The target is the GSKIP domain-containing protein from Sparassis crispa.

Target sequence: MASDPPDGEFLPFVYSELTNALREQEAFGIKNAAITHFSSFEAVAHVVLLEGRTVVVSLTSRGYTLGVEPERDDPDAAEPFGTTFESIEALLQCVSPMYLAARQAALSSKLGLLS

Starting antibody Fv, numbered sequentially along each chain: VH: EVQLVESGGGLIQPGGSLRLSCVVSGFTVSDNLMSWIRQAPGKGLEWVSVIDTLGDTSYADSVKGRFTISRDSSQNTLYLQMNSLRAEDTAVYYCARRTLIDFAWGQGTLVTVSS VL: DIQMTQSPSPLSASVGDRVTITCQASQDIYDILNWYQQKPGKAPKLLIHDASSLEAGVPSRFSGSGSGTDFTFTISSLQPEDIATYYCQQDFSRPLTFGGGTKVEIK

This is the structural model for those sequences.
């Protein structure tokens, strides 16, 4: 008999965490996102970066992981497939130069660097 | 401002074909999960088709093999190609965009399939 | 496919009444359920997402609750402008499916 997780009286943590993390980014940091699949231990989303390309992001108890990008043709060997990040922000900073720029612009505006 | 405007509905005989268009503004069609939903006169809502940001599509069983969802990013337009139309396809067809925080709908276009 | 069963349908009530609509899913959908309002001749409007989260600009007299398979939509004090058909919709798994709708009428 397979060991089953508890009945789904509560949303899996990974679904709630990934959903909330991505909602926070939709105002400034990404173009869009959608949850495509989840289980008791993993949630997966398609995230449209400010650059216009879609990346696959997975959240488990290990953290946020960059999945295989089906339309990616970037030759950069430093791309972090399989790399686990502690936060969605760390992942986005790594894969999206426009995210980093947008975050820096937003921080400067909030700090009121008026003088 | 987010707007979705459907067109292309009309009167057609059974077995005929129509192509519906949904011109969107305030967002890029290919950056969003886009759907067609229909409502037969006096009846409830029925999901018809969806296309996600990677271009993957799915269809209700009642239309599978006859309808094709597609989009054109240069025209910022979502399409529904409807072939082999039947009387039961008579409905108002809505175009919709799903995000993590919203679900925006157009005003619909009427398709009537009648001899 | 996940079937959504809505009741009552139809429903008549007086201005000021508390109105309650229920929706039952054929399987566990957690709280991944939406409520829509559709006025005659208009497109549906999302009121509540994820069972209980009220959309921006939606009056506080509207509320939702529930999880798993049983969900409730409430209008705490029915107003004349609330005449509409209300739909639940599961957003848990494709194909996305709707309840049959509840037409709310004022006596």

The structures and binding effects described here all come from prediction, and none has been measured.

The first mutant pairs heavy-chain L33I with light-chain Y30L. L33, in CDR-H1, only grazes target N32 and A34, while Y30, in CDR-L1, rests against target F10, L11, P12 and F38. If I drop this mutant from the panel, do I miss a better binder? No, drop it: predicted binding falls sharply, and no reliable bound structure emerges. Leucine may be too small to cover that hydrophobic patch, though L33I could share the blame.

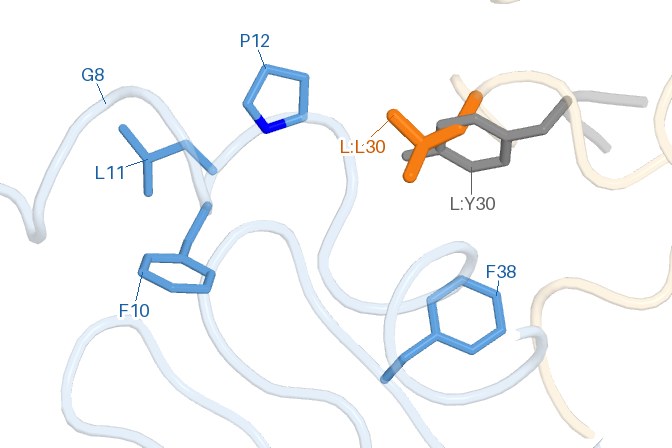
Light-chain Y30L beside target F10, L11, P12 and F38, with the old side chain gray, the new one orange and target residues blue. Here and below, any dashes link polar atoms that lie close in one sampled model; some don't hold up in repeat predictions, and the text doesn't count them.

Heavy-chain D31 forms a salt bridge with target K31, makes a backbone hydrogen bond to target N32 and touches target V48. Heavy-chain D52, in CDR-H2, just brushes target H46. Are D31T and D52H likely to reinforce the interaction? No, they are predicted to undermine it badly, leaving the binding mode uncertain. Threonine has no negative charge to offer the lysine, which is one plausible cause.

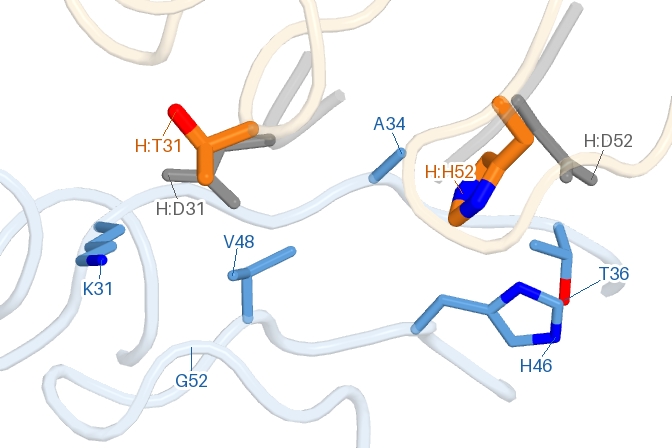
Heavy-chain D31T and D52H, overlaid on the parent's pose near target K31, H46 and V48.

Heavy-chain D31A removes the same salt-bridging side chain, and heavy-chain L54H replaces a CDR-H2 leucine lying against target H46, T54 and P70. Should I worry that these might wreck binding? Yes, it is predicted to get much worse, and the complex cannot be modelled with confidence. Losing a charge pair and making a hydrophobic contact more polar could both hurt.

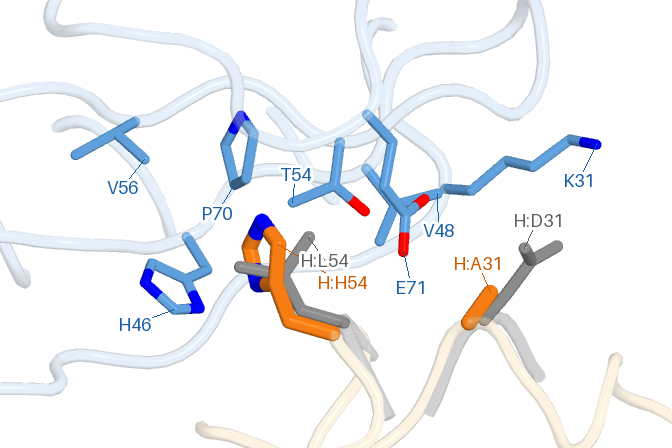
Heavy-chain L54H and D31A, overlaid on the parent's pose near target K31, H46, T54 and P70.

Heavy-chain D31G and D52N neutralize the aspartate paired with target K31 and the one skimming target H46. Would skipping this mutant cost me a better binder? No, expected binding declines steeply, again without a dependable pose. Three different neutral replacements for D31 have now fared poorly, which suggests its charge matters, although each came with a second mutation.

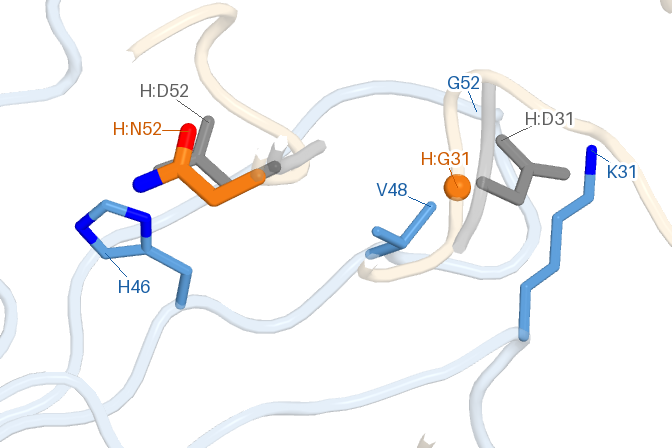
Heavy-chain D31G and D52N, overlaid on the parent's pose near target K31, H46 and V48.

Heavy-chain D31E lengthens the side chain facing target K31, and heavy-chain I101D changes a CDR-H3 isoleucine that leans on target R23. Is the interaction likely to be strengthened? Yes, the predicted gain is large, and this mutant becomes the parent. E31 keeps the aspartate's contacts and also packs against K31, while D101 adds a salt bridge to R23. Heavy-chain L100 loses its backbone hydrogen bond to R23, but giving this arginine another acidic partner probably outweighs that.

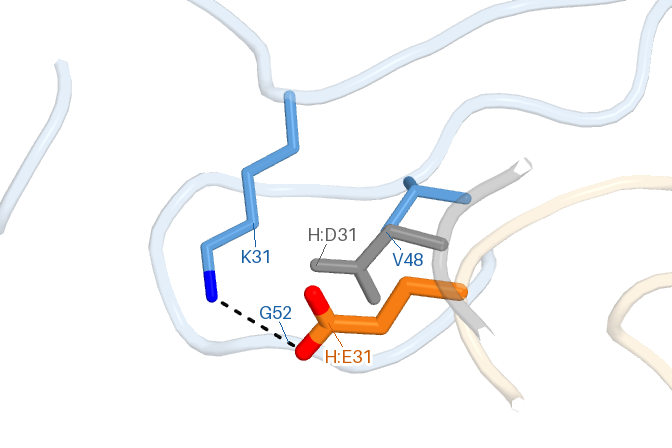
Heavy-chain D31E with target K31, V48 and G52.

Heavy-chain T53 touches target V48 and hydrogen-bonds to target T54, while heavy-chain L100 nestles among target L22, R23, E26 and A33. Should I be nervous about T53K with L100G? Yes, modelled binding is far weaker, with no trustworthy placement on the target. Glycine removes the side chain that fills the space between a target helix and strand, and lysine may be too long for the threonine's spot.

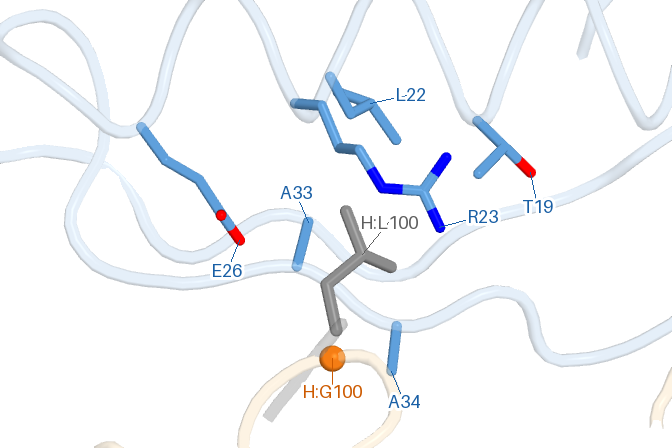
Heavy-chain L100G, overlaid on the parent's pose near target L22, R23, E26 and A33.

Light-chain D28H and D31L change two CDR-L1 aspartates, the first touching target G8 and the second scarcely reaching target L11. I'm tempted to drop this mutant, but would I miss an improvement? No, it is predicted to bind about the same, so the parent stays. L31 packs against target E9 and L11, but H28 makes no lasting contact and light-chain Y30 loses target F10. The gains and losses may simply cancel.

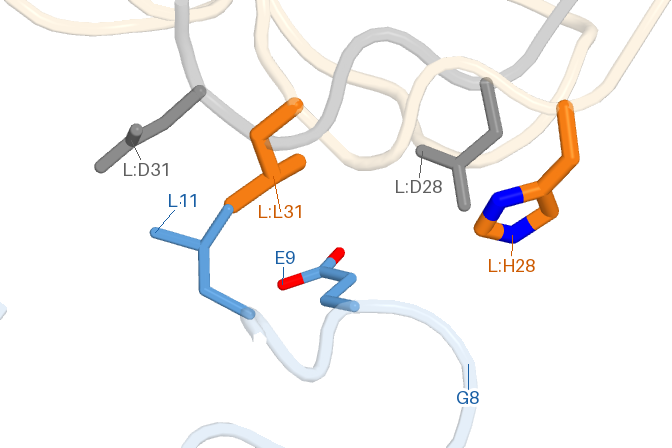
Light-chain D31L and D28H with target G8, E9 and L11.

Light-chain I32 sits against target L11, Y15 and F38, and light-chain H49, a framework residue, lies at the edge of target R23. Are I32W and H49Y likely to tighten the interaction? No, the prediction is much poorer, and no convincing complex forms in the model. Tryptophan may overfill the space that isoleucine occupies, though the tyrosine's effect cannot be separated.

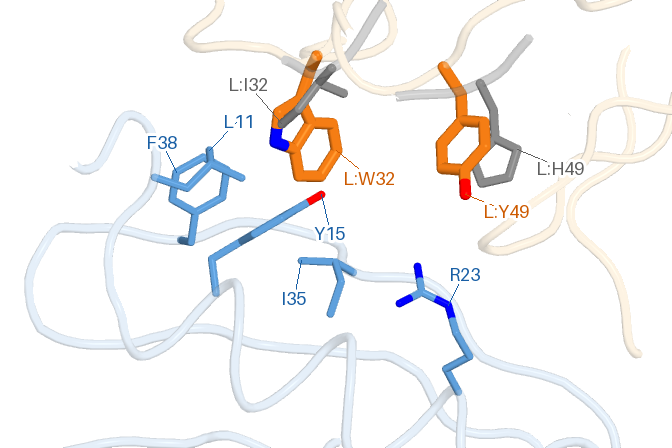
Light-chain I32W and H49Y with target L11, Y15, R23 and F38.

Light-chain I32L alters that same contact with target L11, Y15 and F38. It comes with heavy-chain N32Y, at a CDR-H1 asparagine that hydrogen-bonds to target N32. Should I fear for binding here? No, it is predicted to improve, and this mutant is the new parent. L32 keeps all three hydrophobic partners, while Y32 packs on target N32 and hydrogen-bonds to the backbone of target K31. The tyrosine's longer reach and broad ring offer a plausible explanation.

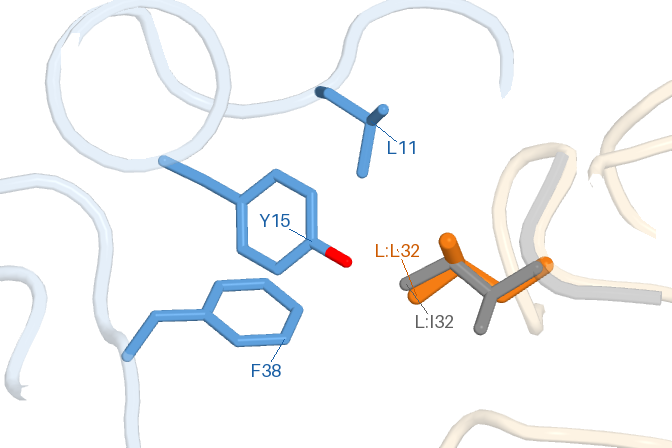
Light-chain I32L with target L11, Y15 and F38.

Heavy-chain E31Y replaces the glutamate that engages target K31, N32 and V48, and heavy-chain T99E changes a CDR-H3 residue in faint contact with target N32. Would leaving this pair out mean missing a better binder? No, computed binding drops heavily and the pose becomes uncertain. The result fits a need for an acid opposite K31, one that a glutamate at 99 apparently cannot meet.

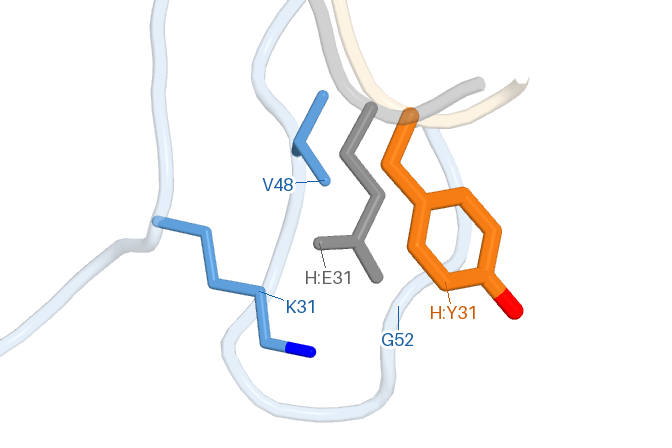
Heavy-chain E31Y, overlaid on the parent's pose near target K31, V48 and G52.

Heavy-chain R98 hardly meets target N32, whereas light-chain Y30 spans target F10, L11, P12 and F38. Are R98L and Y30S likely to reinforce the interface? No, they are predicted to weaken it greatly. The antibody settles in a different pose, with L98 against target Y15 and F38 and S30 making no consistent contact. Losing the aromatic ring may release an anchor of the original arrangement.

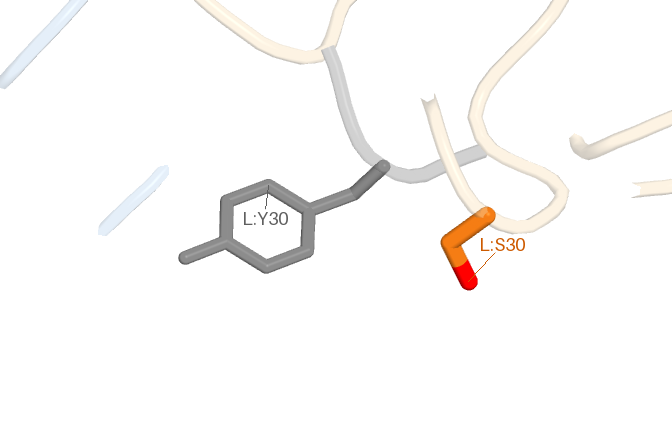
Light-chain Y30S, with the parent overlaid on the new pose and no target residue near enough to draw.

Heavy-chain Y32D replaces the tyrosine that contacts target N32 and the K31 backbone, and light-chain D31F enlarges a residue just within reach of target L11. Is there reason to worry? Yes, binding is predicted to suffer severely. D32 hydrogen-bonds to target N32 but lacks the tyrosine's packing and backbone bond. F31 gains L11 while light-chain L32 loses it, so the new ring may only be displacing a useful neighbor.

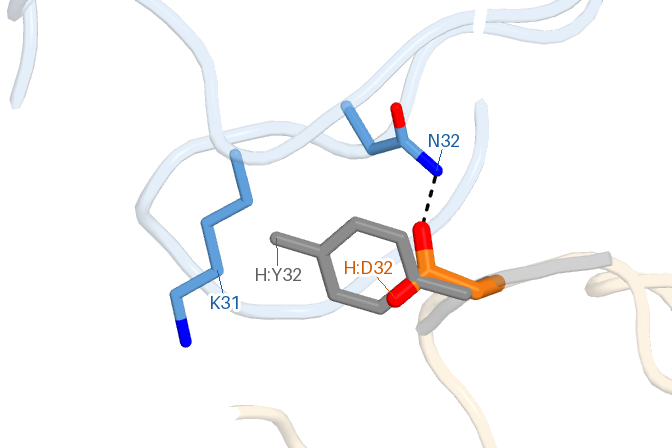
Heavy-chain Y32D with target K31 and N32.

Heavy-chain L33Y and light-chain D31N change residues that only skim target N32 and L11, respectively. If I set this mutant aside, do I lose a better binder? No, predicted binding is about level, and the parent is unchanged. Y33 packs on target A34 and hydrogen-bonds to target H46, and N31 packs on L11. These added contacts do not explain why nothing improves.

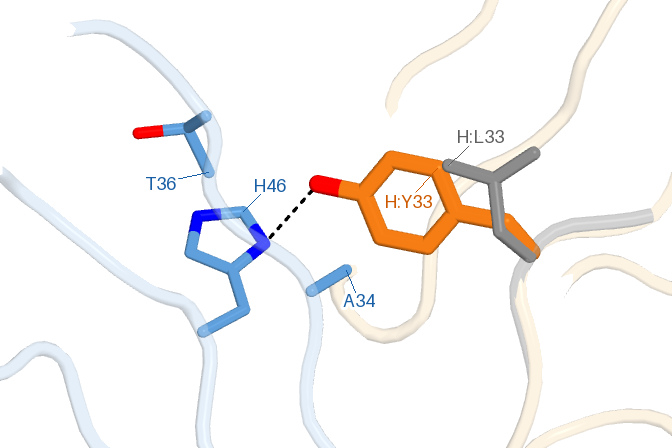
Heavy-chain L33Y with target A34, T36 and H46.

Heavy-chain T53N alters the threonine that meets target V48 and T54, and light-chain Y30N replaces the ring lying on target F10, L11, P12 and F38. Is a firmer interaction likely? No, a far weaker one is predicted, with no well-defined pose. Asparagine is a poor match for a hydrophobic patch. Together with the leucine and serine mutants, this suggests that position 30 needs its broad aromatic surface.

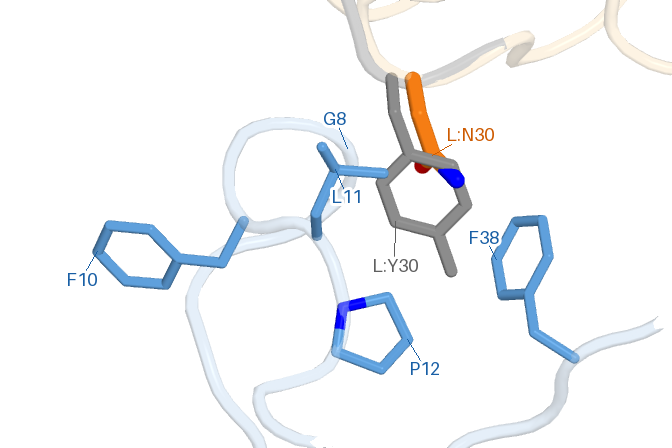
Light-chain Y30N, overlaid on the parent's pose near target F10, L11, P12 and F38.

Heavy-chain L54 lies against target H46 and T54, and heavy-chain L100 against target L22, R23, E26 and A33. Could L54R with L100F wreck binding? Yes, the model predicts a major loss and cannot place the antibody reliably. Phenylalanine may be too bulky where glycine seemed too small, and arginine, like histidine before it, puts a polar group on a leucine's contact surface. Either could be responsible.

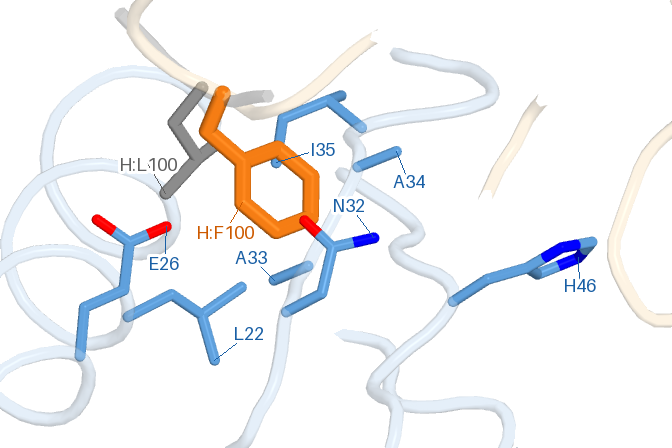
Heavy-chain L100F, overlaid on the parent's pose near target L22, E26 and A33.

Heavy-chain D101F replaces the aspartate paired with target R23, and light-chain L32F replaces the leucine against target L11, Y15 and F38. Would I regret dropping this mutant? No, it is predicted to bind far less well. F32 keeps the same partners and F101 packs on target R23 and E26, but the salt bridge is gone and heavy-chain L100 loses target L22, R23 and E26. The ring at 101 probably crowds its neighbor as well as removing the charge.

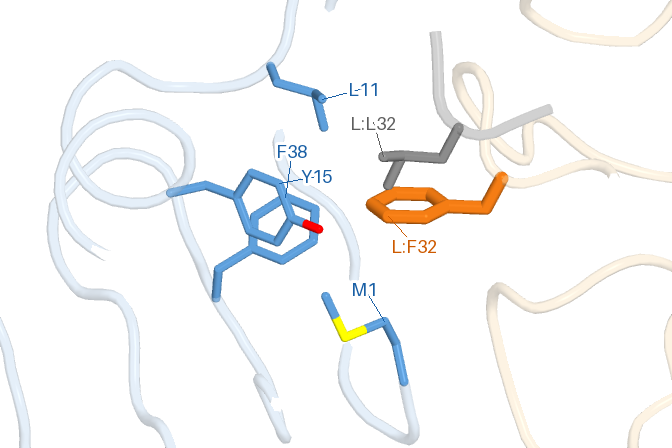
Light-chain L32F with target L11, Y15 and F38.

Heavy-chain L33Y, at the leucine grazing target N32, returns alongside light-chain R94Y, at a CDR-L3 arginine with no stable target contact. Is this pairing likely to reinforce the interaction? Yes, predicted binding improves, and the mutant becomes the parent. Y33 again reaches target A34 and H46, while Y94 makes no steady contact. Since L33Y gave no gain alongside light-chain D31N, the partner mutation seems to matter, but the contacts do not show how.

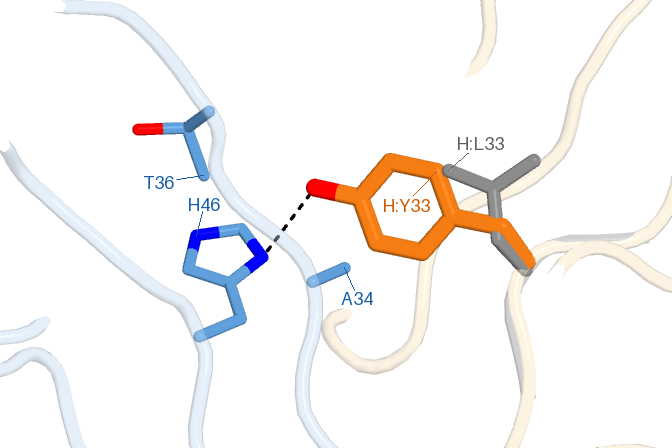
Heavy-chain L33Y with target A34, T36 and H46.

Heavy-chain E31D and light-chain L32I restore two starting residues, one facing target K31, N32 and V48 and the other target L11, Y15 and F38. Should I worry about going back? No, predicted binding hardly changes, and the parent is retained. D31 keeps the salt bridge and backbone hydrogen bond, and I32 holds Y15 and F38 but loses L11. This hints that the earlier gains owe more to heavy-chain I101D and N32Y than to their companion mutations.

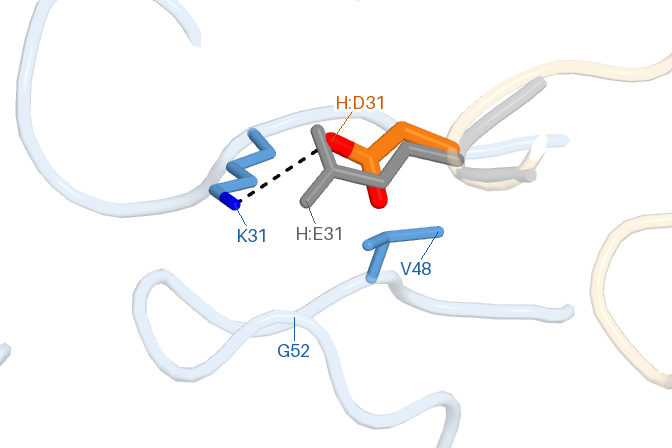
Heavy-chain E31D with target K31, V48 and G52.

The best design carries heavy-chain D31E, N32Y, L33Y and I101D with light-chain I32L and R94Y. It is predicted to bind far better than the starting antibody, through a confidently modelled interface.

Final sequence: VH: EVQLVESGGGLIQPGGSLRLSCVVSGFTVSEYYMSWIRQAPGKGLEWVSVIDTLGDTSYADSVKGRFTISRDSSQNTLYLQMNSLRAEDTAVYYCARRTLDDFAWGQGTLVTVSS VL: DIQMTQSPSPLSASVGDRVTITCQASQDIYDLLNWYQQKPGKAPKLLIHDASSLEAGVPSRFSGSGSGTDFTFTISSLQPEDIATYYCQQDFSYPLTFGGGTKVEIK

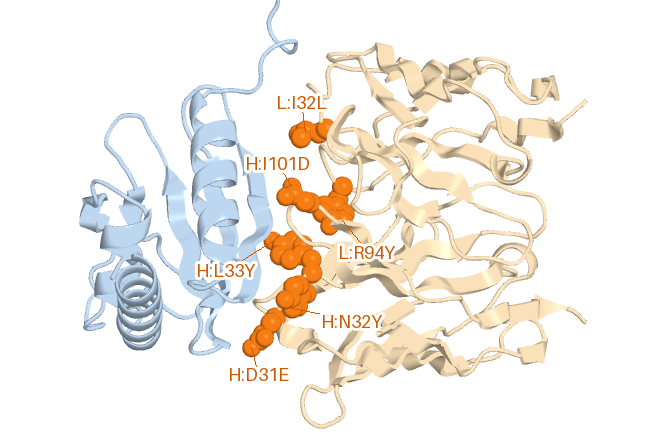
The whole final complex, with the target pale blue, the antibody pale orange and side chains that differ from the start as orange spheres.

For this target, the predictions favor acidic partners for two basic residues: glutamate or aspartate at heavy-chain 31 for target K31, and aspartate at heavy-chain 101 for target R23. Along the target's strands, they favor tyrosine at heavy-chain 32, with threonine at 53 and leucine at 54 left in place. Tyrosine at heavy-chain 33 reaches target A34 and H46, though its benefit appears only together with light-chain R94Y.

The hydrophobic contacts seem to depend on size. Leucine suits heavy-chain 100, between target L22 and A33. The patch around target L11 and F38 is best served by tyrosine at light-chain 30 and leucine or isoleucine at light-chain 32, with light-chain F92 also touching F38. Light-chain 28 and 31 look more tolerant, but offer no clear gain.

Because every mutant carries two mutations, the lessons for single positions remain inferences. With that caveat, the predictions argue against neutralizing either acid, shrinking light-chain Y30, putting polar side chains at heavy-chain 54, or forcing aromatic rings into heavy-chain 100 or light-chain 32.